A nanobody interface with a Campylobacterales transcriptional regulator

A surface that intersperses hydrocarbon with amides and charges of both signs poses an awkward chemical problem: a binder must cover the nonpolar groups without stripping water from polar ones that it cannot pair. Such a site, largely helical, was presented by a transcriptional regulator from Campylobacterales, possibly a single domain of it. The binder was a nanobody of 126 residues. All structures and changes in binding came from a computational model of the interface, and none was measured.

Target sequence: MGNNLSKRDIAGILNIDTKTLYNWKKNKPELYRIVMLGFKFNELLKQAQNNLDELQQIAKENQNFRLK

Starting nanobody: QVQLVESGGGLVQPGGSLRLSCAASGSSISNYDMGWYRQAPGKQRELVAHISSYGRTNYADSVKGRFTISRDNAKNTVYLQMNSLKPEDTAVYYCNEVYEFIFLGGGRLYPSLGSWGQGTQVTVSS

A model of the two together, with the target as the first chain:
């Protein structure tokens, strides 16, 4: 997965400029950490969703083996 | 890192059809969500269609039933089939990688900011 979001991408998602994000890192480290953990959590959720989708595809394909 | 090249645009009459292609190079897109965006003059770029790495799709209300996004991972390519075209579909069309932010519900979709290509012009005019 191309999941390494740049600081520019993160700032865009948050609707702030990158200077604000770097100010949080320097002067509000707990806010910054919580925000970055949120992005990491989303990455894990997306991976779980993709895994579920793949398993569902496998289940559908196994149902079709007899009907060729 | 990935380079995206859009093609397939042109001039068509209302009611016509076009098929856009987005050829990716430099890396595989098979594990990435992809989307088509468009930008009309004087307007902000807007998401038109999204396809997940495993084939789930979402569409803007203005194009539902008329546009179909698809992908061919073996060819590293994404397509947009546009049917029943209207003058309001006139825009430059771009493909991009899409980040889905699902943590807060609703599945908000954000483009990569550093990956925009030149796009392909679609003009719907009589």
């Amino acid at each position: 997965m191309g999941n390494n979001l740049s600081k520019r991408d993160i700032a865009g998602i948050l609707n702030i400029d990158t200077k604000t994000l770097y100010n949080w890192k320097k002067n509000k480290p707990e806010l910054y950490r919580i925000v970055m953990l949120g992005f990491k959590f989303n990455e894990l959720l997306k991976q779980a969703q993709n895994n579920l989708d793949e398993l569902q595809q496998i289940a559908k394909e196994n149902q079709n083996f007899r009907l060729k | 890192q990935v380079q995206l090249v859009e093609s397939g645009g042109g001039l068509v009459q209302p009611g016509g059809s076009l098929r856009l292609s987005c050829a990716a190079s430099g890396s595989s897109i098979s594990n990435y969500d992809m989307g088509w965006y468009r930008q009309a003059p004087g307007k902000q770029r807007e998401l038109v269609a999204h396809i997940s790495s495993y084939g789930r799709t979402n569409y803007a209300d203005s194009v539902k039933g008329r546009f179909t996004i698809s992908r061919d991972n073996a060819k590293n390519t994404v397509y947009l089939q546009m049917n029943s075209l209207k003058p309001e579909d006139t825009a430059v069309y771009y493909c991009n990688e899409v980040y889905e932010f699902i943590f807060l519900g609703g599945g908000r979709l954000y483009p990569s900011l550093g990956s925009w290509g030149q796009g392909t012009q679609v003009t719907v005019s009589s």

Residues were numbered sequentially along each chain, without an antibody numbering scheme. Initially, the nanobody's CDR1 met the target's N-terminus and Lys46, while CDR2 lay against the helical stretch from Gln49 to Glu54. CDR3 reached from target Arg8, Asp9 and Ile13 to Phe39, Asn42 and Leu45. Each mutant was made from the running best and compared with it, and every mutation was in the nanobody.

(1) With p.Tyr32Leu + p.Asp33Asn, the interaction was predicted to be undermined. In CDR1, Tyr32 had packed against target Met1 and Gly2, and Asp33 had formed a salt bridge with target Lys46. The mutant could not be placed reliably. Neutralising the carboxylate may have been costly, although the loss of the ring could not be excluded as the cause. The starting design was kept.

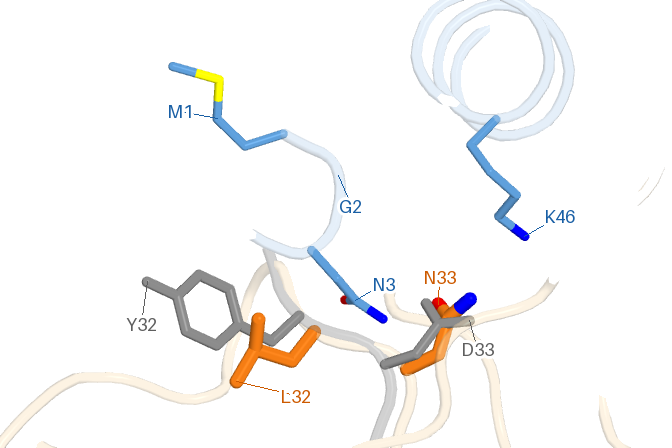
p.Tyr32Leu + p.Asp33Asn near target Met1, Gly2, Asn3 and Lys46, with old side chains in gray, new ones in orange and target residues in blue. The close-ups each come from a single predicted structure, whose polar contacts are dashed; a bond that most other predictions lack is treated as absent in the text.

(2) The verdict on p.Ile102Phe + p.Pro111Lys was likely no change in binding. In CDR3, Phe102 kept the backbone hydrogen bond to target Asn42 and extended its packing from Leu45 to Lys46 and Gln49. Lys111 lay against target Ile13, whereas proline had only grazed Asp9. The pose shifted, however, and binder Tyr54 lost its hydrogen bond to target Glu54, so gains and losses may have cancelled. Neither mutation was retained.

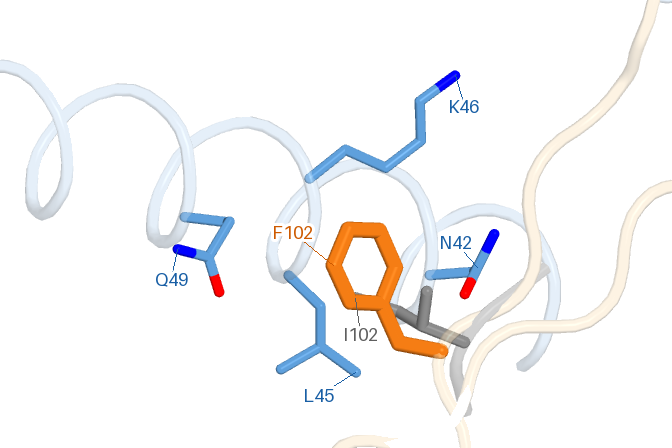
p.Ile102Phe beside target Asn42, Leu45, Lys46 and Gln49.

(3) Between the running best and the p.Arg56Glu + p.Tyr110Gln mutant, the better predicted binder was the running best, by far. Arg56 in CDR2 had packed on target Gln49 and paired with Asp53, despite lying near Lys46, and Tyr110 had covered target Ile13. No dependable pose emerged. A glutamate facing Asp53 would plausibly be repelled, but an aromatic contact was removed at the same time.

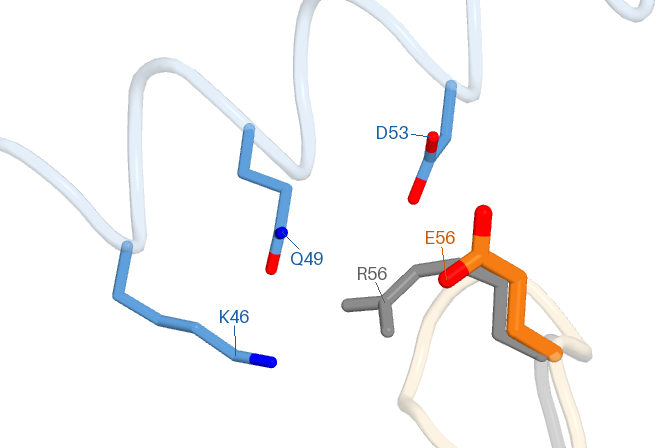
p.Arg56Glu, laid onto the earlier pose, with target Lys46, Gln49 and Asp53.

(4) Versus the running best, p.Phe103Ile + p.Leu113Asn was predicted to give an equally good binder. Ile103 reproduced the phenylalanine's packing on target Phe41 and Leu45 and its backbone hydrogen bond to Asn42, suggesting that a ring was unnecessary there. Asn113 gave up the leucine's contacts with target Arg8 and Asp9 at no evident cost. The running best stood.

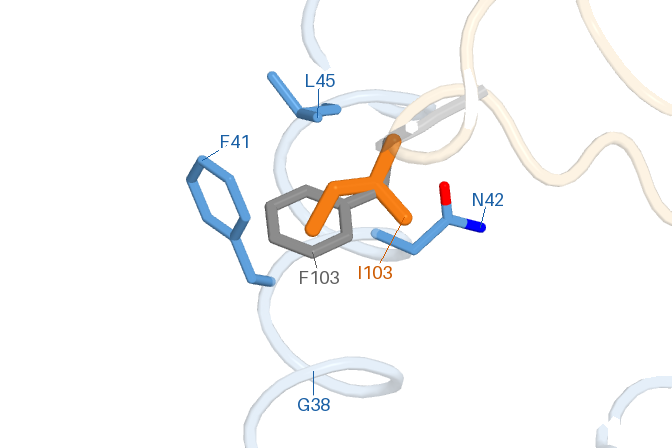
p.Phe103Ile among target Gly38, Phe41, Asn42 and Leu45.

(5) Under p.Ser112Ala + p.Leu113Ile, the modelled interaction was essentially undisturbed. Ala112 lost the serine's faint contact with target Asp9, and Ile113 merely brushed that residue, without the former hydrogen bond or packing on Arg8. Binder Tyr99 and Phe103 gained packing on target Asn42 and Gly38, respectively. This end of CDR3 appeared to contribute little as it stood, and the mutant was set aside.

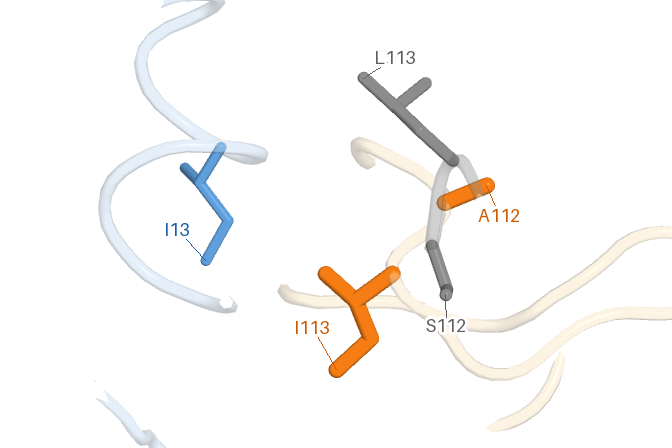
p.Ser112Ala + p.Leu113Ile near target Ile13, with the old binder laid onto the new pose.

(6) For p.Tyr54Phe + p.Phe103Trp, the prediction was again little change in binding. Without its hydroxyl, residue 54 lost the hydrogen bond to target Glu54, as well as contact with Asp53, but still packed on Asn50 and Glu54. Trp103 lay against target Asn42 and Leu45, no longer making the backbone hydrogen bond. The hydroxyl seemed dispensable in this pose, and the running best was unchanged.

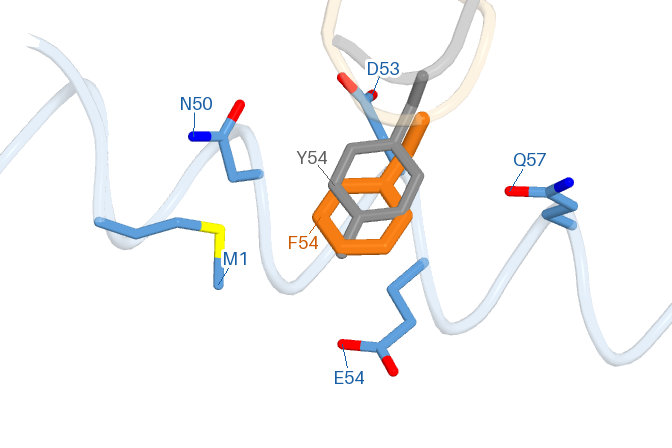
p.Tyr54Phe with target Met1, Asn50, Asp53, Glu54 and Gln57.

(7) When p.Tyr54Leu + p.Tyr99Ala was set against the running best, the latter was expected to bind far better. Tyr54 had rested on the target helix, while Tyr99 in CDR3 had packed on target Leu5 and Ile13 and hydrogen-bonded to Asn42. The mutant found no convincing placement. Alanine would leave that nonpolar surface uncovered, though either lost ring could have been responsible.

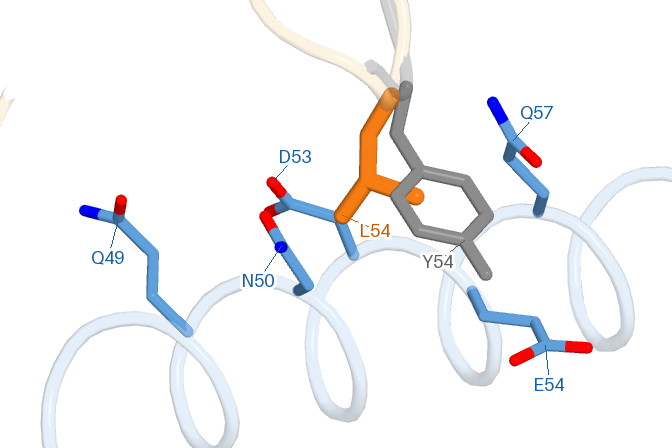
p.Tyr54Leu, laid onto the earlier pose, with target Gln49, Asn50, Asp53, Glu54 and Gln57.

(8) Relative to the running best, the p.Ser53Met + p.Tyr54Asp mutant was predicted to be a much weaker binder. Its position on the target could not be established. Ser53 had scarcely reached target Asn50, and methionine may have crowded it. Aspartate, meanwhile, replaced a ring with a negative charge where the target offered Asp53 and Glu54, a probable source of repulsion. The mutant was discarded.

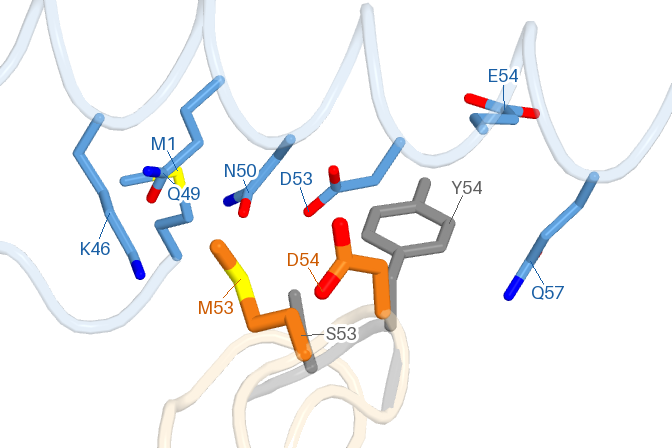
p.Ser53Met + p.Tyr54Asp, laid onto the earlier pose, near target Lys46, Asn50, Asp53 and Glu54.

(9) After p.Tyr54Phe + p.Phe103Arg, the computed interaction was about as strong as before. Phe54 packed on target Asn50, Asp53 and Glu54. Arg103 made no persistent contact, while its neighbour Ile102 gained packing on target Lys46. Since isoleucine, tryptophan and arginine had all been accommodated, position 103 appeared permissive. The starting design remained the running best.

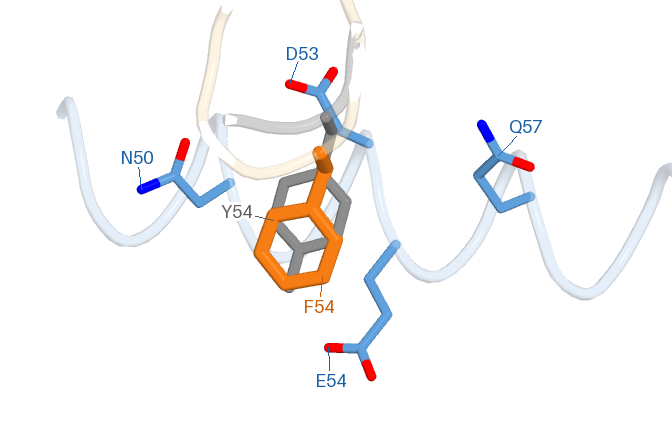
p.Tyr54Phe against target Asn50, Asp53, Glu54 and Gln57.

(10) The verdict on p.Tyr32Arg + p.Leu113Tyr was likely better binding. Arg32 relinquished the packing on target Met1 and Gly2 and found no stable partner. Tyr113 retained the leucine's contact with target Arg8 and backbone hydrogen bond to Asp9, and additionally packed on Asp9 and Gly12. A flat ring can lie close to a helix where glycine leaves room, which offered a plausible, unisolated explanation. Both mutations were carried forward.

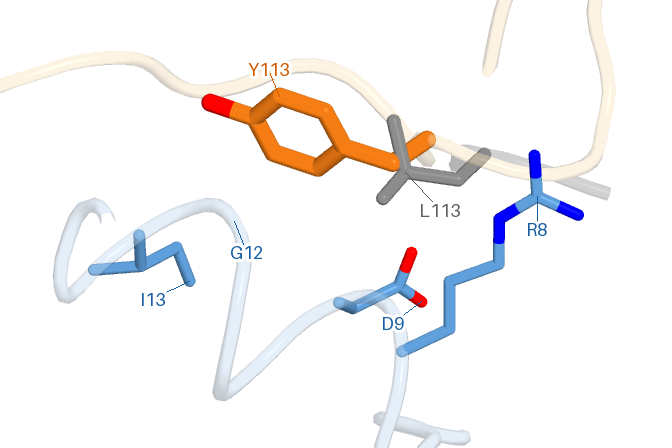
p.Leu113Tyr over target Arg8, Asp9, Gly12 and Ile13.

(11) Of the p.Arg56Lys + p.Tyr99Gln mutant and the running best, the model strongly favoured the running best. Arg56 had hydrogen-bonded to target Gln49 and paired with Asp53, and Tyr99 had packed on target Leu5. No trustworthy complex was obtained. Lysine preserved the charge but not the broad guanidinium group, and glutamine lacked the aromatic face, so either could have mattered.

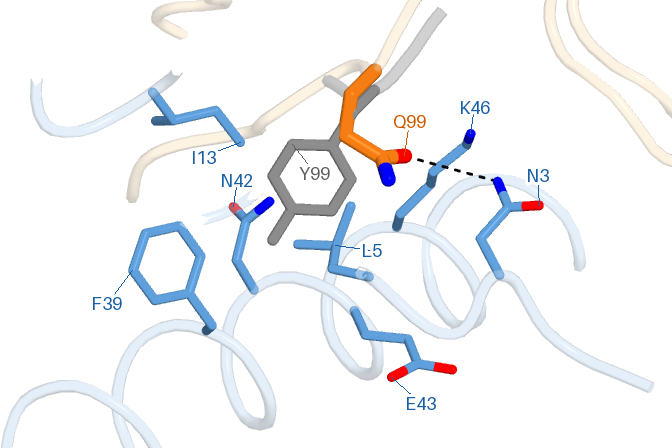
p.Tyr99Gln among target Asn3, Leu5, Ile13, Phe39, Asn42, Glu43 and Lys46.

(12) Versus the running best, p.Pro111Ala + p.Ser112Ala was predicted to yield the stronger binder. Both original residues had only skimmed target Asp9; now Ala111 packed on Ile13 and Ala112 lightly touched Gly12. The pose shifted, giving binder Arg32 a salt bridge with target Asp9 and Tyr99 a hydrogen bond to Glu43, while Tyr54 left Asp53 and Glu54. Removing the proline may have let the loop settle differently. This mutant became the running best.

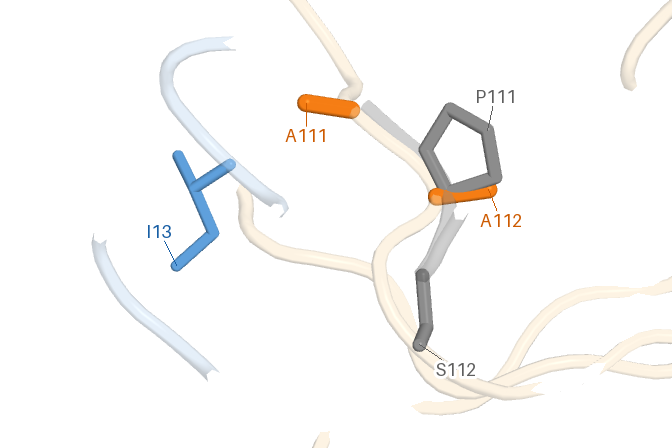
p.Pro111Ala + p.Ser112Ala near target Ile13, with the old binder laid onto the new pose.

(13) With p.Asp33Glu + p.Ala111Arg, the predicted interaction was reinforced. Glu33 preserved the salt bridge with target Lys46 and added packing and hydrogen bonds to Asn3, although it approached the like-charged Glu43. Arg111 kept the contact with target Ile13, presumably through its aliphatic stem. Binder Tyr54 gained packing on target Met1 and Lys46, while Glu97 came near target Asp9. The mutations were adopted together, their individual shares unresolved.

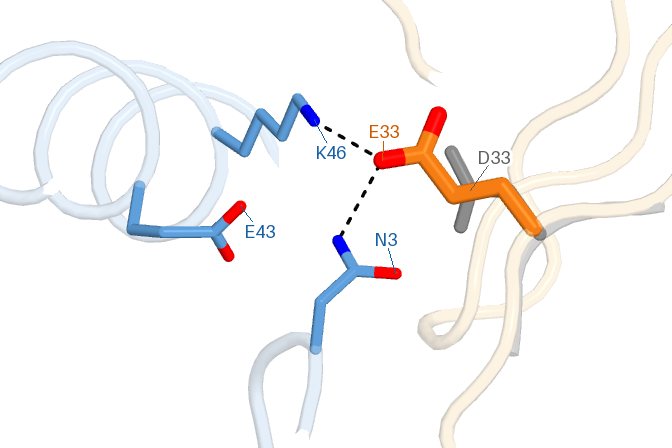
p.Asp33Glu with target Asn3, Glu43 and Lys46.

(14) For p.Arg32Tyr + p.Ile102Glu, the expectation was worse binding. Tyr32 reduced the salt bridge with target Asp9 to a hydrogen bond. Glu102 retained the backbone bond to target Asn42 but exchanged packing on Leu45 and Lys46 for Gln49. Both the lost ion pair and the withdrawal of hydrocarbon from Leu45 could have contributed, and the running best was kept.

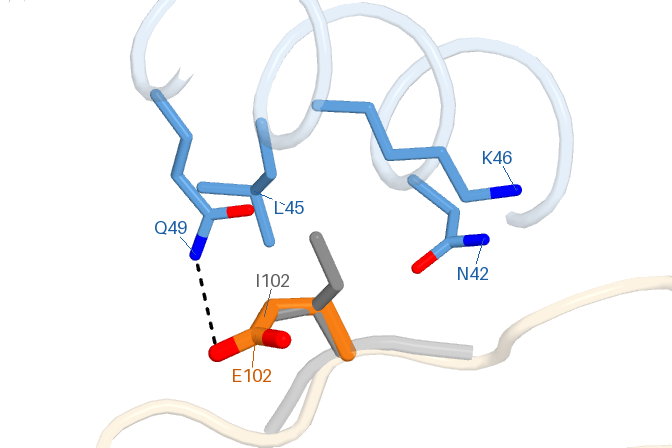
p.Ile102Glu beside target Asn42, Leu45, Lys46 and Gln49.

(15) Between the p.Glu33Asp + p.Tyr113Phe mutant and the running best, neither was predicted to bind appreciably better. Asp33 maintained the hydrogen bonds to target Asn3 and the salt bridge with Lys46, so these did not require the longer glutamate. Phe113 covered target Asp9, Gly12 and Ile13 just as tyrosine had, suggesting that the ring mattered more than its hydroxyl. The mutant was not adopted.

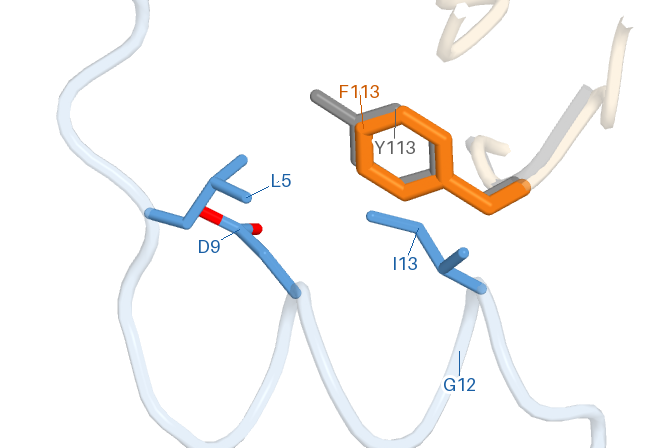
p.Tyr113Phe over target Leu5, Asp9, Gly12 and Ile13.

(16) Compared with the running best, p.Phe101Ser + p.Arg111Trp gave a far weaker predicted binder. Phe101 had packed on target Ile13 and Phe39, whereas serine only grazed Asn42. Trp111, despite its size, hardly reached Ile13, and binder Tyr99 lost its hydrogen bond to target Glu43. The pair probably exposed the nonpolar centre of the site and was rejected.

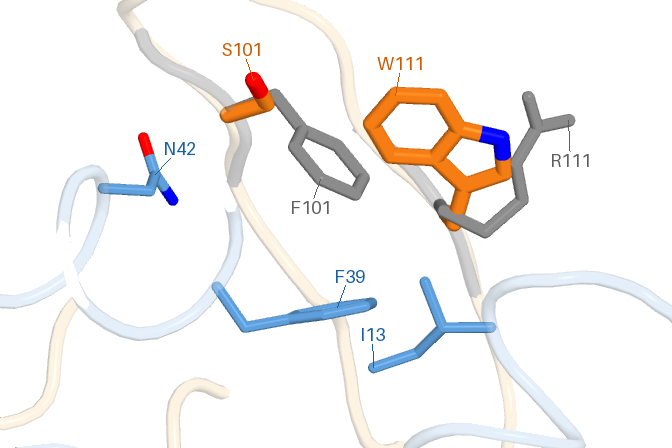
p.Phe101Ser + p.Arg111Trp with target Ile13, Phe39 and Asn42.

(17) Under p.Asn31His + p.Tyr113Ser, the modelled interaction was severely undermined, and no credible pose remained. Asn31 had lightly touched the target from Met1 to Asn4, and Tyr113 had covered Asp9, Gly12 and Ile13. Serine could not supply that surface. Although non-aromatic residues had been tolerated at 113 earlier, the shifted pose may have depended on the ring; alternatively, histidine may have crowded the target's N-terminus.

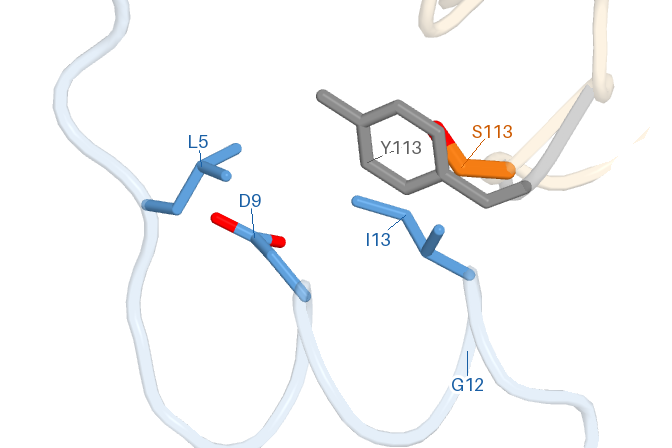
p.Tyr113Ser, laid onto the earlier pose, with target Leu5, Asp9, Gly12 and Ile13.

(18) The verdict on p.Tyr54Phe + p.Tyr99Asn was likely much worse binding, with no well-defined complex. Tyr99 had been nested among target Asn3, Leu5, Ile13, Phe39 and Lys46, hydrogen-bonding to Asn42 and Glu43. Asparagine could hardly fill that space and was the likelier cause. Phe54 had been tolerated before, but only in the earlier pose, and Tyr54 now lay against target Met1, Gly2, Lys46, Gln47 and Asn50.

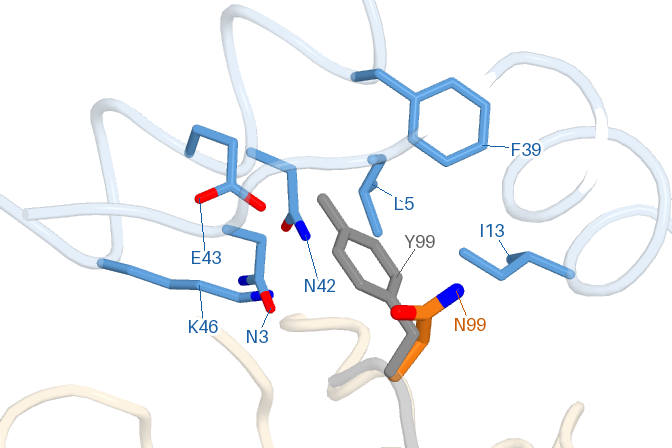
p.Tyr99Asn, laid onto the earlier pose, among target Asn3, Leu5, Ile13, Phe39, Asn42, Glu43 and Lys46.

(19) Of the p.Arg32Tyr + p.Glu33Asp mutant and the running best, the better predicted binder was the running best, by a wide margin. Neither new residue held a lasting contact, so the salt bridges to target Asp9 and Lys46 and the bonds to Asn3 disappeared. Asp33 had been tolerated beside Arg32 in mutant 15, which suggested that the arginine helped to hold CDR1 in place. The mutant was discarded.

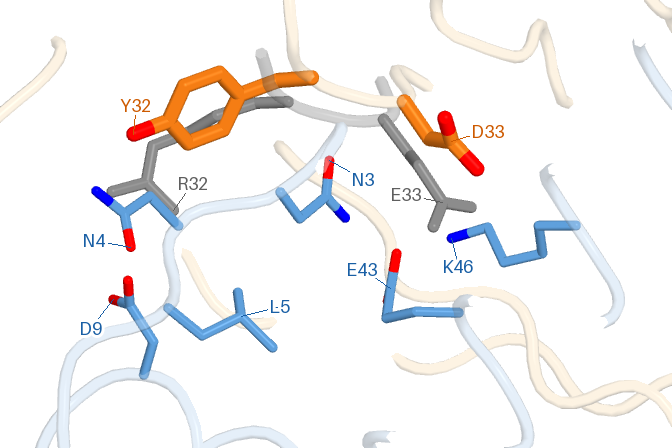
p.Arg32Tyr + p.Glu33Asp near target Asn3, Asn4, Leu5, Asp9, Glu43 and Lys46.

The best design overall was mutant 13, which differed from the start by p.Tyr32Arg + p.Asp33Glu + p.Pro111Arg + p.Ser112Ala + p.Leu113Tyr. It was predicted to bind far better than the starting nanobody, although its interface was modelled with only moderate confidence.

Final nanobody: QVQLVESGGGLVQPGGSLRLSCAASGSSISNREMGWYRQAPGKQRELVAHISSYGRTNYADSVKGRFTISRDNAKNTVYLQMNSLKPEDTAVYYCNEVYEFIFLGGGRLYRAYGSWGQGTQVTVSS

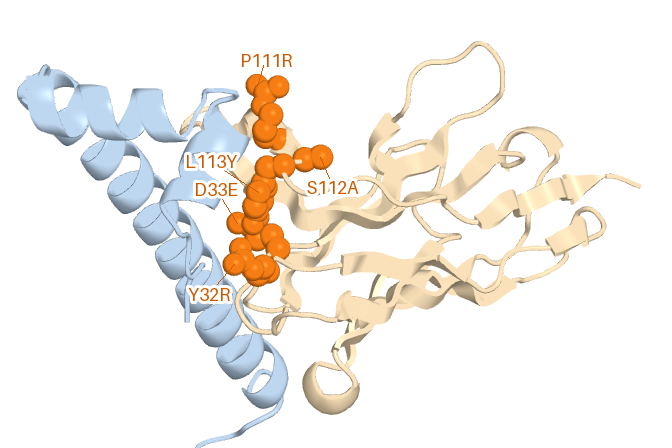
The final complex, with the target in pale blue, the binder in pale orange and side chains that differ from the start as orange spheres.

The predictions favoured an aromatic core in CDR3, with Tyr99 and Phe101 covering target Ile13 and Phe39, and tyrosine or phenylalanine at 113 lying over Gly12. Beside this core they favoured a hydrophobic residue at 102 against target Leu45, backbone hydrogen bonds to Asn42, and a non-proline residue at 111 able to reach Ile13. Around it they favoured complementary charges: Arg32 for target Asp9, glutamate or aspartate at 33 for Lys46, and Arg56 for Asp53. An aromatic residue was preferred at 54, whereas 103 accepted varied chemistry in the starting pose.

Because mutations were tested in pairs, these assignments remained inferences. With that reservation, the predictions argued against small or polar replacements for the rings at 54, 99, 101 and, in the final pose, 113; against acids at 54, 56 or 102; and against removing the charges at 32 and 33.